# Binder variants against a Methylophaga globin

The target was a protozoan/cyanobacterial globin family protein from Methylophaga.

Target sequence: MQQTANQHRVSFYEQIGGAEGVNKLVNTFCDLLETTEEGKPVFLLHLRGHGMAHARVEQFNFFTGFLGGPRLYAEKWGHSNVREIHAHVEIDEIASQAWLTCMSMAMDKLAYSPTLKQQLMQNFTDMAGLLQQQSQQA

Starting minibinder sequence: SSDADAEAREEFYEFFRAELADELRARARRTRSRRLRRAFREQLAAVREMTPQELKELFALLQGFVFFGLGPPPDLSDEEFVRMVSEFIEERRQ

Modelled complex:
């Protein structure tokens, strides 16, 4: 009986503490974007866009689903007037690397285990690389 | 271990399948075009059979900048969405 419960794979969402854990990760990450030289390339992109308060909400909703929690972001796709100010922002290598660097720093500040950090950063790095490739093709 | 890493990557790919399936269902519900509704339903069936890597690539093509928190996804028309997904599927099968 106890063995069956222990064989269920715990999602990354659960491993980092659920919604509270996602909130800590996102806000630690966003604080690093705002306050460090490493984060400046990404921070400046947000200043030209919707700002950091918006970024914190969007990142929380996205990562909640991305890490295996409730899929809150899908319910936001159709909010009205998304076409009012809408541009495909090019993600260059400098911004992508800054993003990954600050995310890695955030995980360190939150004392993620080396195994958890490696698994998450591998997936983030793979996605960031794919997005850079697609941006260059556009 | 390598088995644990493979399981973790599969969880991420399943997120992408769910997101794409939800978008296709929403567009199928909203359209008044029988042709477009049929196309969205066919694409939904295809998404259910896509490999995790194909799902990741398609999600990135359609909504990738959201990953960086830089804004809402592009507001693609139903015609453009159908075309992009169909072209993506055709490219991968060649």

All structures and binding effects described here were computed, and none was measured.

## Helix 1 and the region around helix 4

The first candidate changed the binder's E to P at position 11, and computed binding stayed about level. In helix 1, E11 had formed a salt bridge with target R9. Proline made no lasting contact and the binder shifted, which suggested that the bridge was dispensable. The starting design remained the parent, the best design so far, which only an improved candidate displaced.

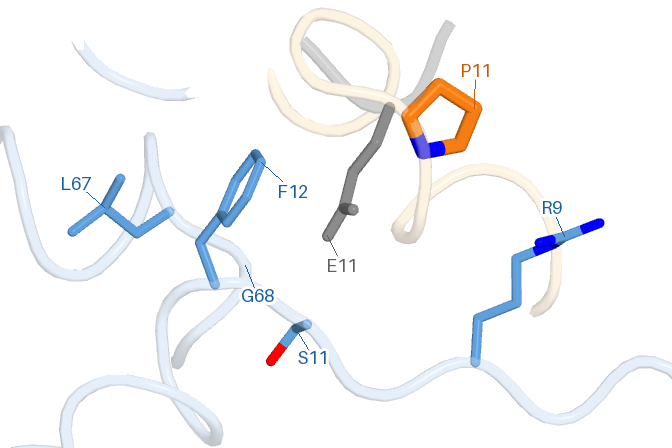
E to P at position 11, with the old side chain gray, the new one orange, and target residues including R9, S11 and F12 blue. Only one of the repeated predictions is pictured each time, with dashes for its possible hydrogen bonds; the text goes by what most predictions agree on, which may be fewer bonds.

Replacing F with N at position 16, together with P to I at position 72, was predicted to impair binding severely. F16 had no stable target contact, and P72 only grazed target H50, Y73 and V82. The candidate could not be placed reliably on the target, a result those sparse contacts did not explain.

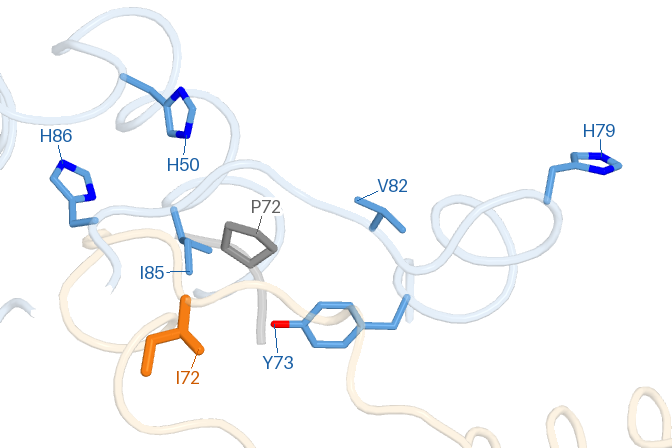
P to I at position 72, with target H50, Y73 and V82.

With F to Y at position 68 and G to S at position 69, computed binding went down. F68, in helix 4, had rested against target I91, W99, A128 and L131, while G69 lay close to target H46, A55 and Q59. The new binding geometry was uncertain. A hydroxyl may have suited the nonpolar patch poorly, or serine may have crowded the loop.

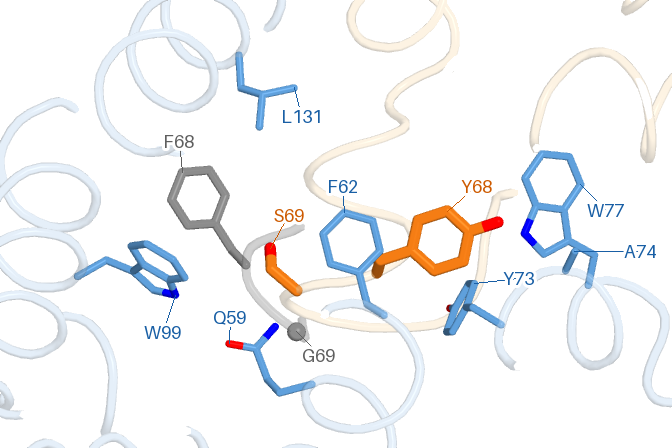
F to Y at position 68 and G to S at position 69, overlaid on the parent's pose, with target Q59, W99 and L131.

The modelled interface deteriorated with D to L at position 5 and A to Y at position 60. D5 had hydrogen-bonded to target Q119, and A60, in helix 3, had sat against target L130 and L131. No dependable pose emerged. Tyrosine may have been too large for the alanine's space, although this pair did not separate the two effects.

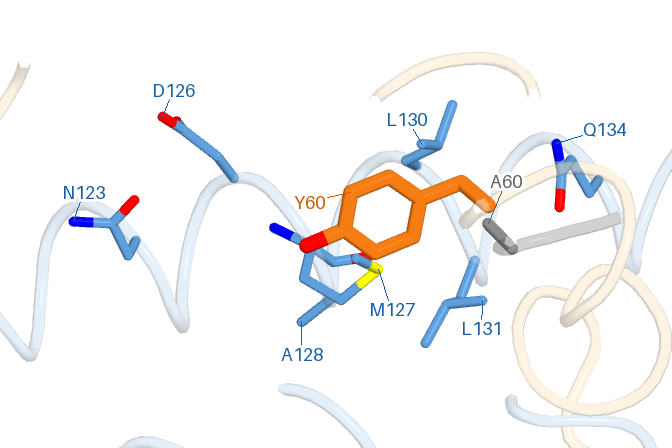
A to Y at position 60, overlaid on the parent's pose, with target M127, L130 and L131.

On its own, G to Y at position 69 was predicted to impair binding. Glycine had only brushed target H46, A55 and Q59, and with tyrosine the binder's placement became uncertain. The loop after helix 4 perhaps needed glycine's small size or backbone freedom.

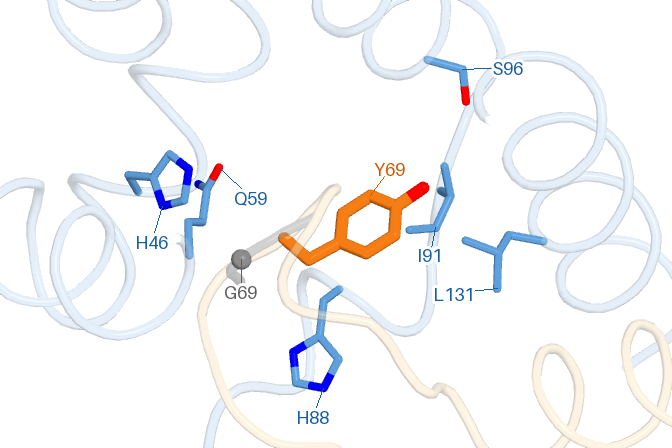
G to Y at position 69, with target H46, Q59 and I91.

Changing R to K at position 9 made little difference to computed binding. Both positively charged side chains skimmed target Q122 and N123, with lysine also approaching D126. Elsewhere, a backbone hydrogen bond to target Q59 passed from binder F67 to G69.

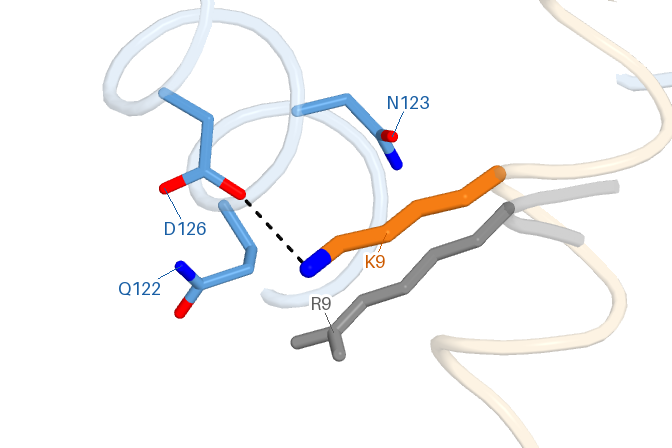
R to K at position 9, with target Q122, N123 and D126.

A candidate combining D to E at position 5 with L to M at position 70 was predicted to bind much like the parent. E5 gave up the hydrogen bond to target Q119. M70 kept leucine's contacts with target L45 and H46 but lost V89 and I91, so partial nonpolar coverage seemed sufficient there.

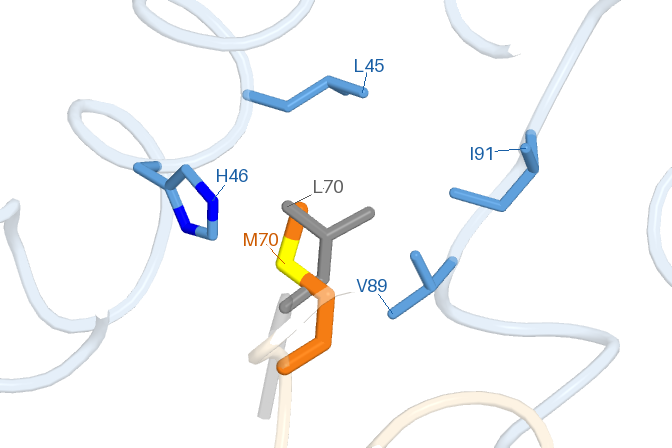
L to M at position 70, with target L45, H46, V89 and I91.

Computed binding went down after G to E at position 64. This helix 4 glycine had lightly touched target L131, and the candidate had no reliable docking position. A long, charged side chain was probably hard to accommodate beside that leucine.

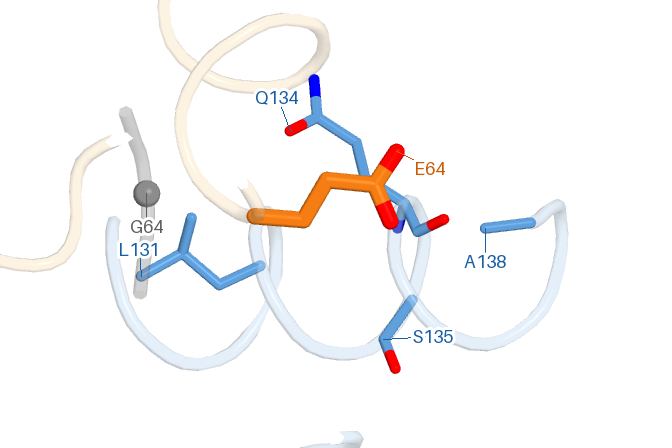
G to E at position 64, overlaid on the parent's pose, with target L131 and Q134.

Together, L to I at position 70 and D to S at position 75 left computed binding essentially unchanged. Isoleucine still met target L45, H46 and V89. Serine lost the aspartate's contact with target V82 and its salt bridge to R83, suggesting that this charge pair contributed little.

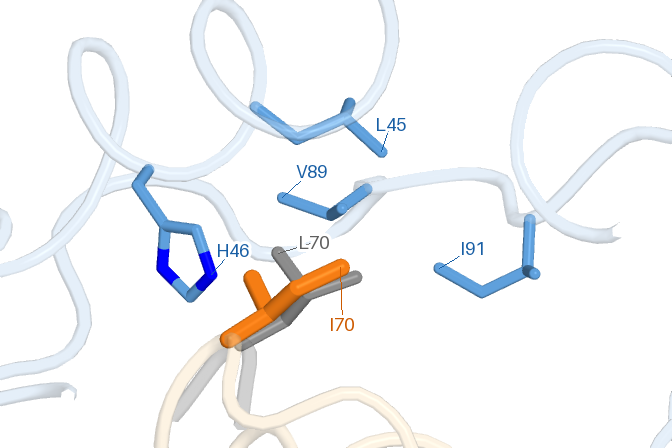
L to I at position 70, with target L45, H46, V89 and I91.

## Helix 1, position 67 and the following loop

The replacement of L to I at position 20 was predicted to improve binding, and this candidate became the parent. Neither residue held a steady target contact. However, binder E19 gained a salt bridge to target K76, which binder Q63 also reached, while binder E11 left target R9 and binder F67 lost its hydrogen bond to target Q59. Isoleucine branches nearer the backbone and may have acted indirectly, by adjusting how helix 1 sat.

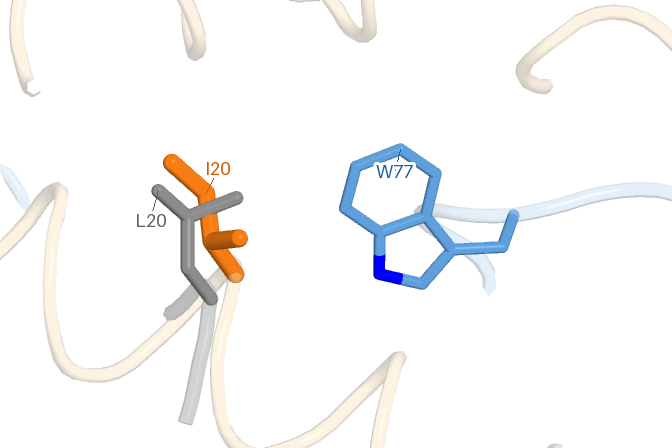
L to I at position 20, with target W77.

With F to V at position 15 and F to S at position 67, computed binding fell sharply. F15 had covered target F62, G65, F66 and R71, and F67 had nestled among target F62, F66, W99, F124, M127 and L131. The model found no convincing complex. Removing both rings probably stripped away central hydrophobic packing, though neither could be blamed alone.

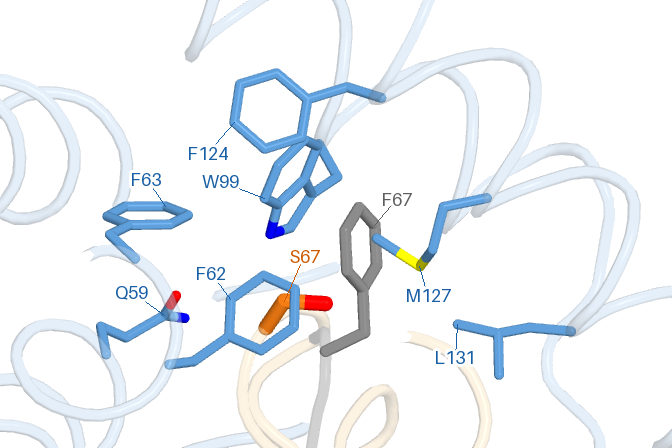
F to S at position 67, with target F62, W99, F124 and M127.

Pairing G to T at position 69 with L to Y at position 76 made the modelled interface deteriorate. In this parent, G69 formed backbone hydrogen bonds to target H46 and Q59, of which threonine engaged only Q59. Y76 lost leucine's faint contact with target H79, and binder E19 and Q63 both lost target K76. The result again fitted a preference for glycine at 69, without isolating it.

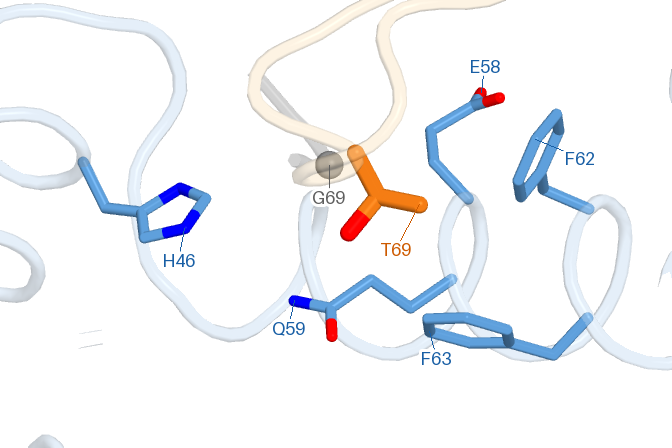
G to T at position 69, with target H46 and Q59.

Computed binding went up with E to Q at position 11 and P to N at position 73, and both were carried forward. E11 had touched target S11. Glutamine kept that contact, reached target F12 and hydrogen-bonded to its backbone, whereas N73 gave up proline's contacts with target K76 and W77. An amide can both donate and accept hydrogen bonds, which may have helped at 11, but the gain belonged to the pair.

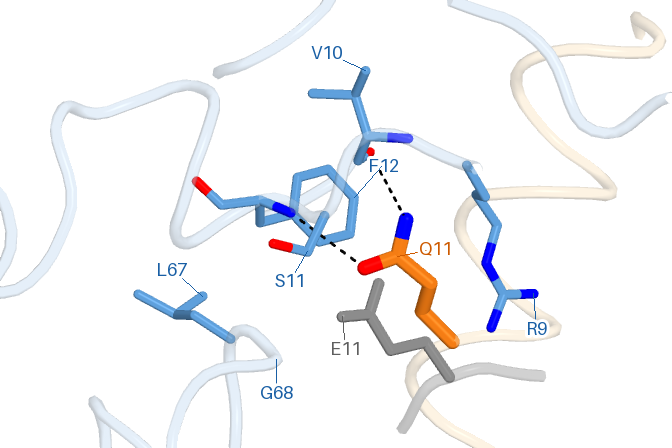
E to Q at position 11, with target S11 and F12.

After F to Y at position 67, the modelled interface deteriorated greatly. Phenylalanine had been surrounded by target F62, F66, F124 and M127, with its backbone bonded to target Q59. One added hydroxyl left the binder without a trustworthy pose, suggesting a snug pocket with no room or partner for a polar group.

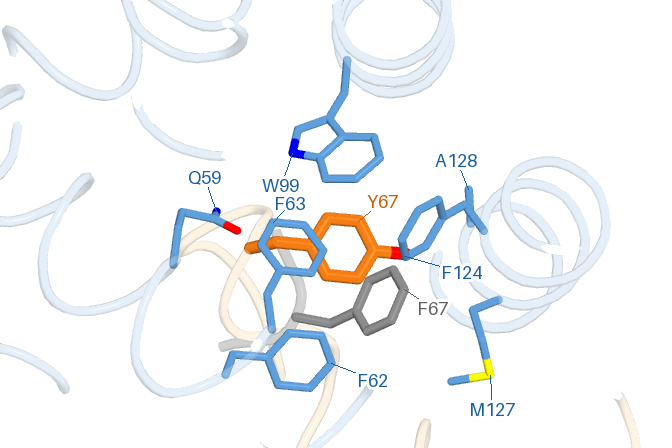
F to Y at position 67, with target F62, F124 and M127.

## The ends of helix 1 and the surrounding contacts

Combining D to L at position 5 with Y to A at position 13 was predicted to improve binding greatly, giving a new parent. L5 traded the hydrogen bond to target Q119 for packing against Q118 and Q122, and binder A4 settled onto target Q119. Binder F59 and A60 gained target W77 and M127, respectively, although backbone hydrogen bonds to target Q134 disappeared.

Position 13 had no lasting target contact before or after. Leucine and alanine both favor helices, so either might have steadied helix 1. The success of a candidate containing L5 also pointed to Y60 as the likelier problem in the earlier pair.

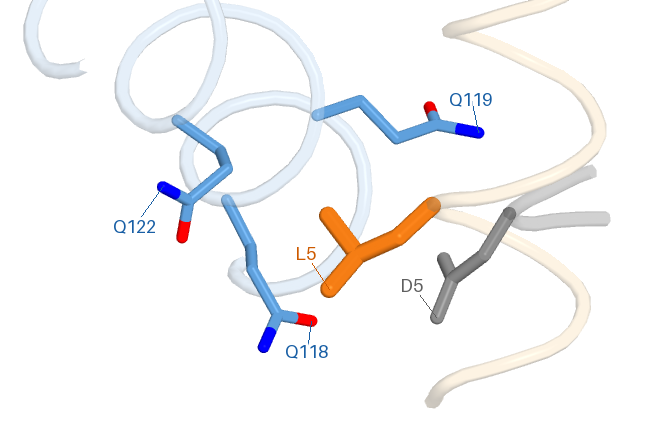
D to L at position 5, with target Q118, Q119 and Q122.

Computed binding held steady with E to F at position 23. Both side chains leaned on target W77, but the ring could not keep glutamate's hydrogen bond to target H79. Binder F16 also lost target F66, and binder F81 lost target W77. Aromatic packing may have offset these losses.

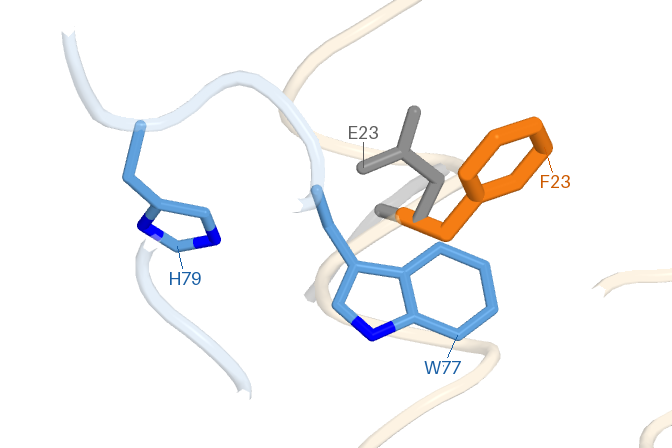
E to F at position 23, with target W77 and H79.

Changing L to N at position 70 was predicted to impair binding. Leucine had lain against target V89 and I91, whereas asparagine found no stable partner. The binder shifted, gaining some contacts but separating its V66 from target Y73. Since candidates with methionine or isoleucine had been tolerated, nonpolar character seemed to matter more here than exact shape.

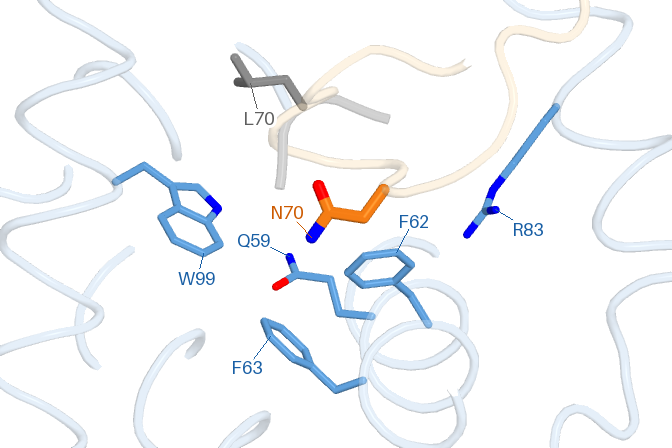
L to N at position 70, with the parent overlaid on the new pose and target Q59, F62, R83 and W99 shown.

When F to M at position 12 accompanied Q to K at position 63, computed binding went down. Methionine kept the ring's contacts with target F12, F66, L120 and N123. Lysine lost glutamine's contact with target W77, from which binder F59 and L62 also withdrew. Disruption around that tryptophan was a plausible cause, although methionine may also have packed less well.

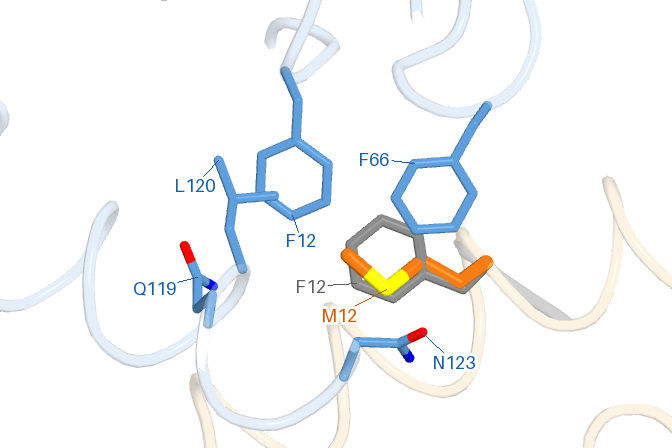
F to M at position 12, with target F12, F66, L120 and N123.

A candidate with A to I at position 4 was predicted to bind about as well as the parent and was not kept. Isoleucine preserved alanine's packing and backbone hydrogen bond with target Q119 and also reached T115, an extra contact with no evident benefit.

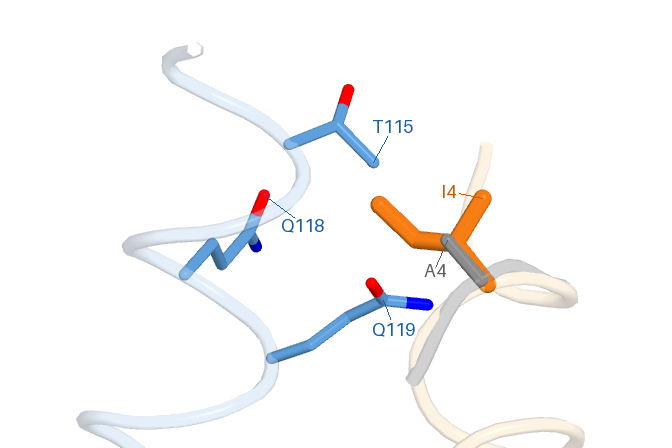
A to I at position 4, with target T115, Q118 and Q119.

## The whole interface

The best-ranked design was predicted to bind far better than the start. It carried D to L at position 5, E to Q at position 11, Y to A at position 13, L to I at position 20 and P to N at position 73.

Final sequence: SSDALAEAREQFAEFFRAEIADELRARARRTRSRRLRRAFREQLAAVREMTPQELKELFALLQGFVFFGLGPNPDLSDEEFVRMVSEFIEERRQ

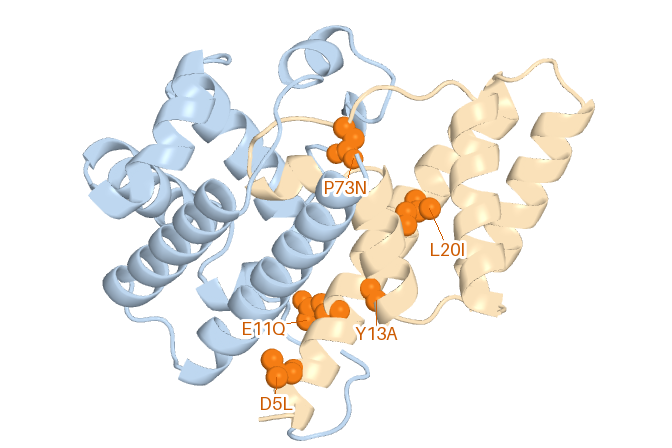
The final complex, with the target pale blue, the binder pale orange and the side chains that differ from the start as orange spheres.

The predictions favored a hydrophobic center. Binder F67 sat among target F62, F66, F124 and M127, and binder F68 lay against target I91, W99 and L131. Binder F12, F15 and F16 extended this surface around target F66. Nearby, the models preferred small binder residues at A60, G64 and G69, and a nonpolar side chain at 70.

Toward the edges, the favored binder placed L5 against target Q118 and Q122, Q11 at the backbone of target F12, and F59, L62 and Q63 around target W77. It also held I20, A13 and N73, which made no steady target contact. Of the retained replacements, only I20 was tested alone.

The predictions argued against polar side chains at 67 and 70, and against adding bulk at 64 or 69. Paired replacements suggested, less firmly, avoiding tyrosine at 60 or 68 and lysine at 63. Preserving the close nonpolar fit appeared to matter more than keeping the salt bridges to target R9 and R83.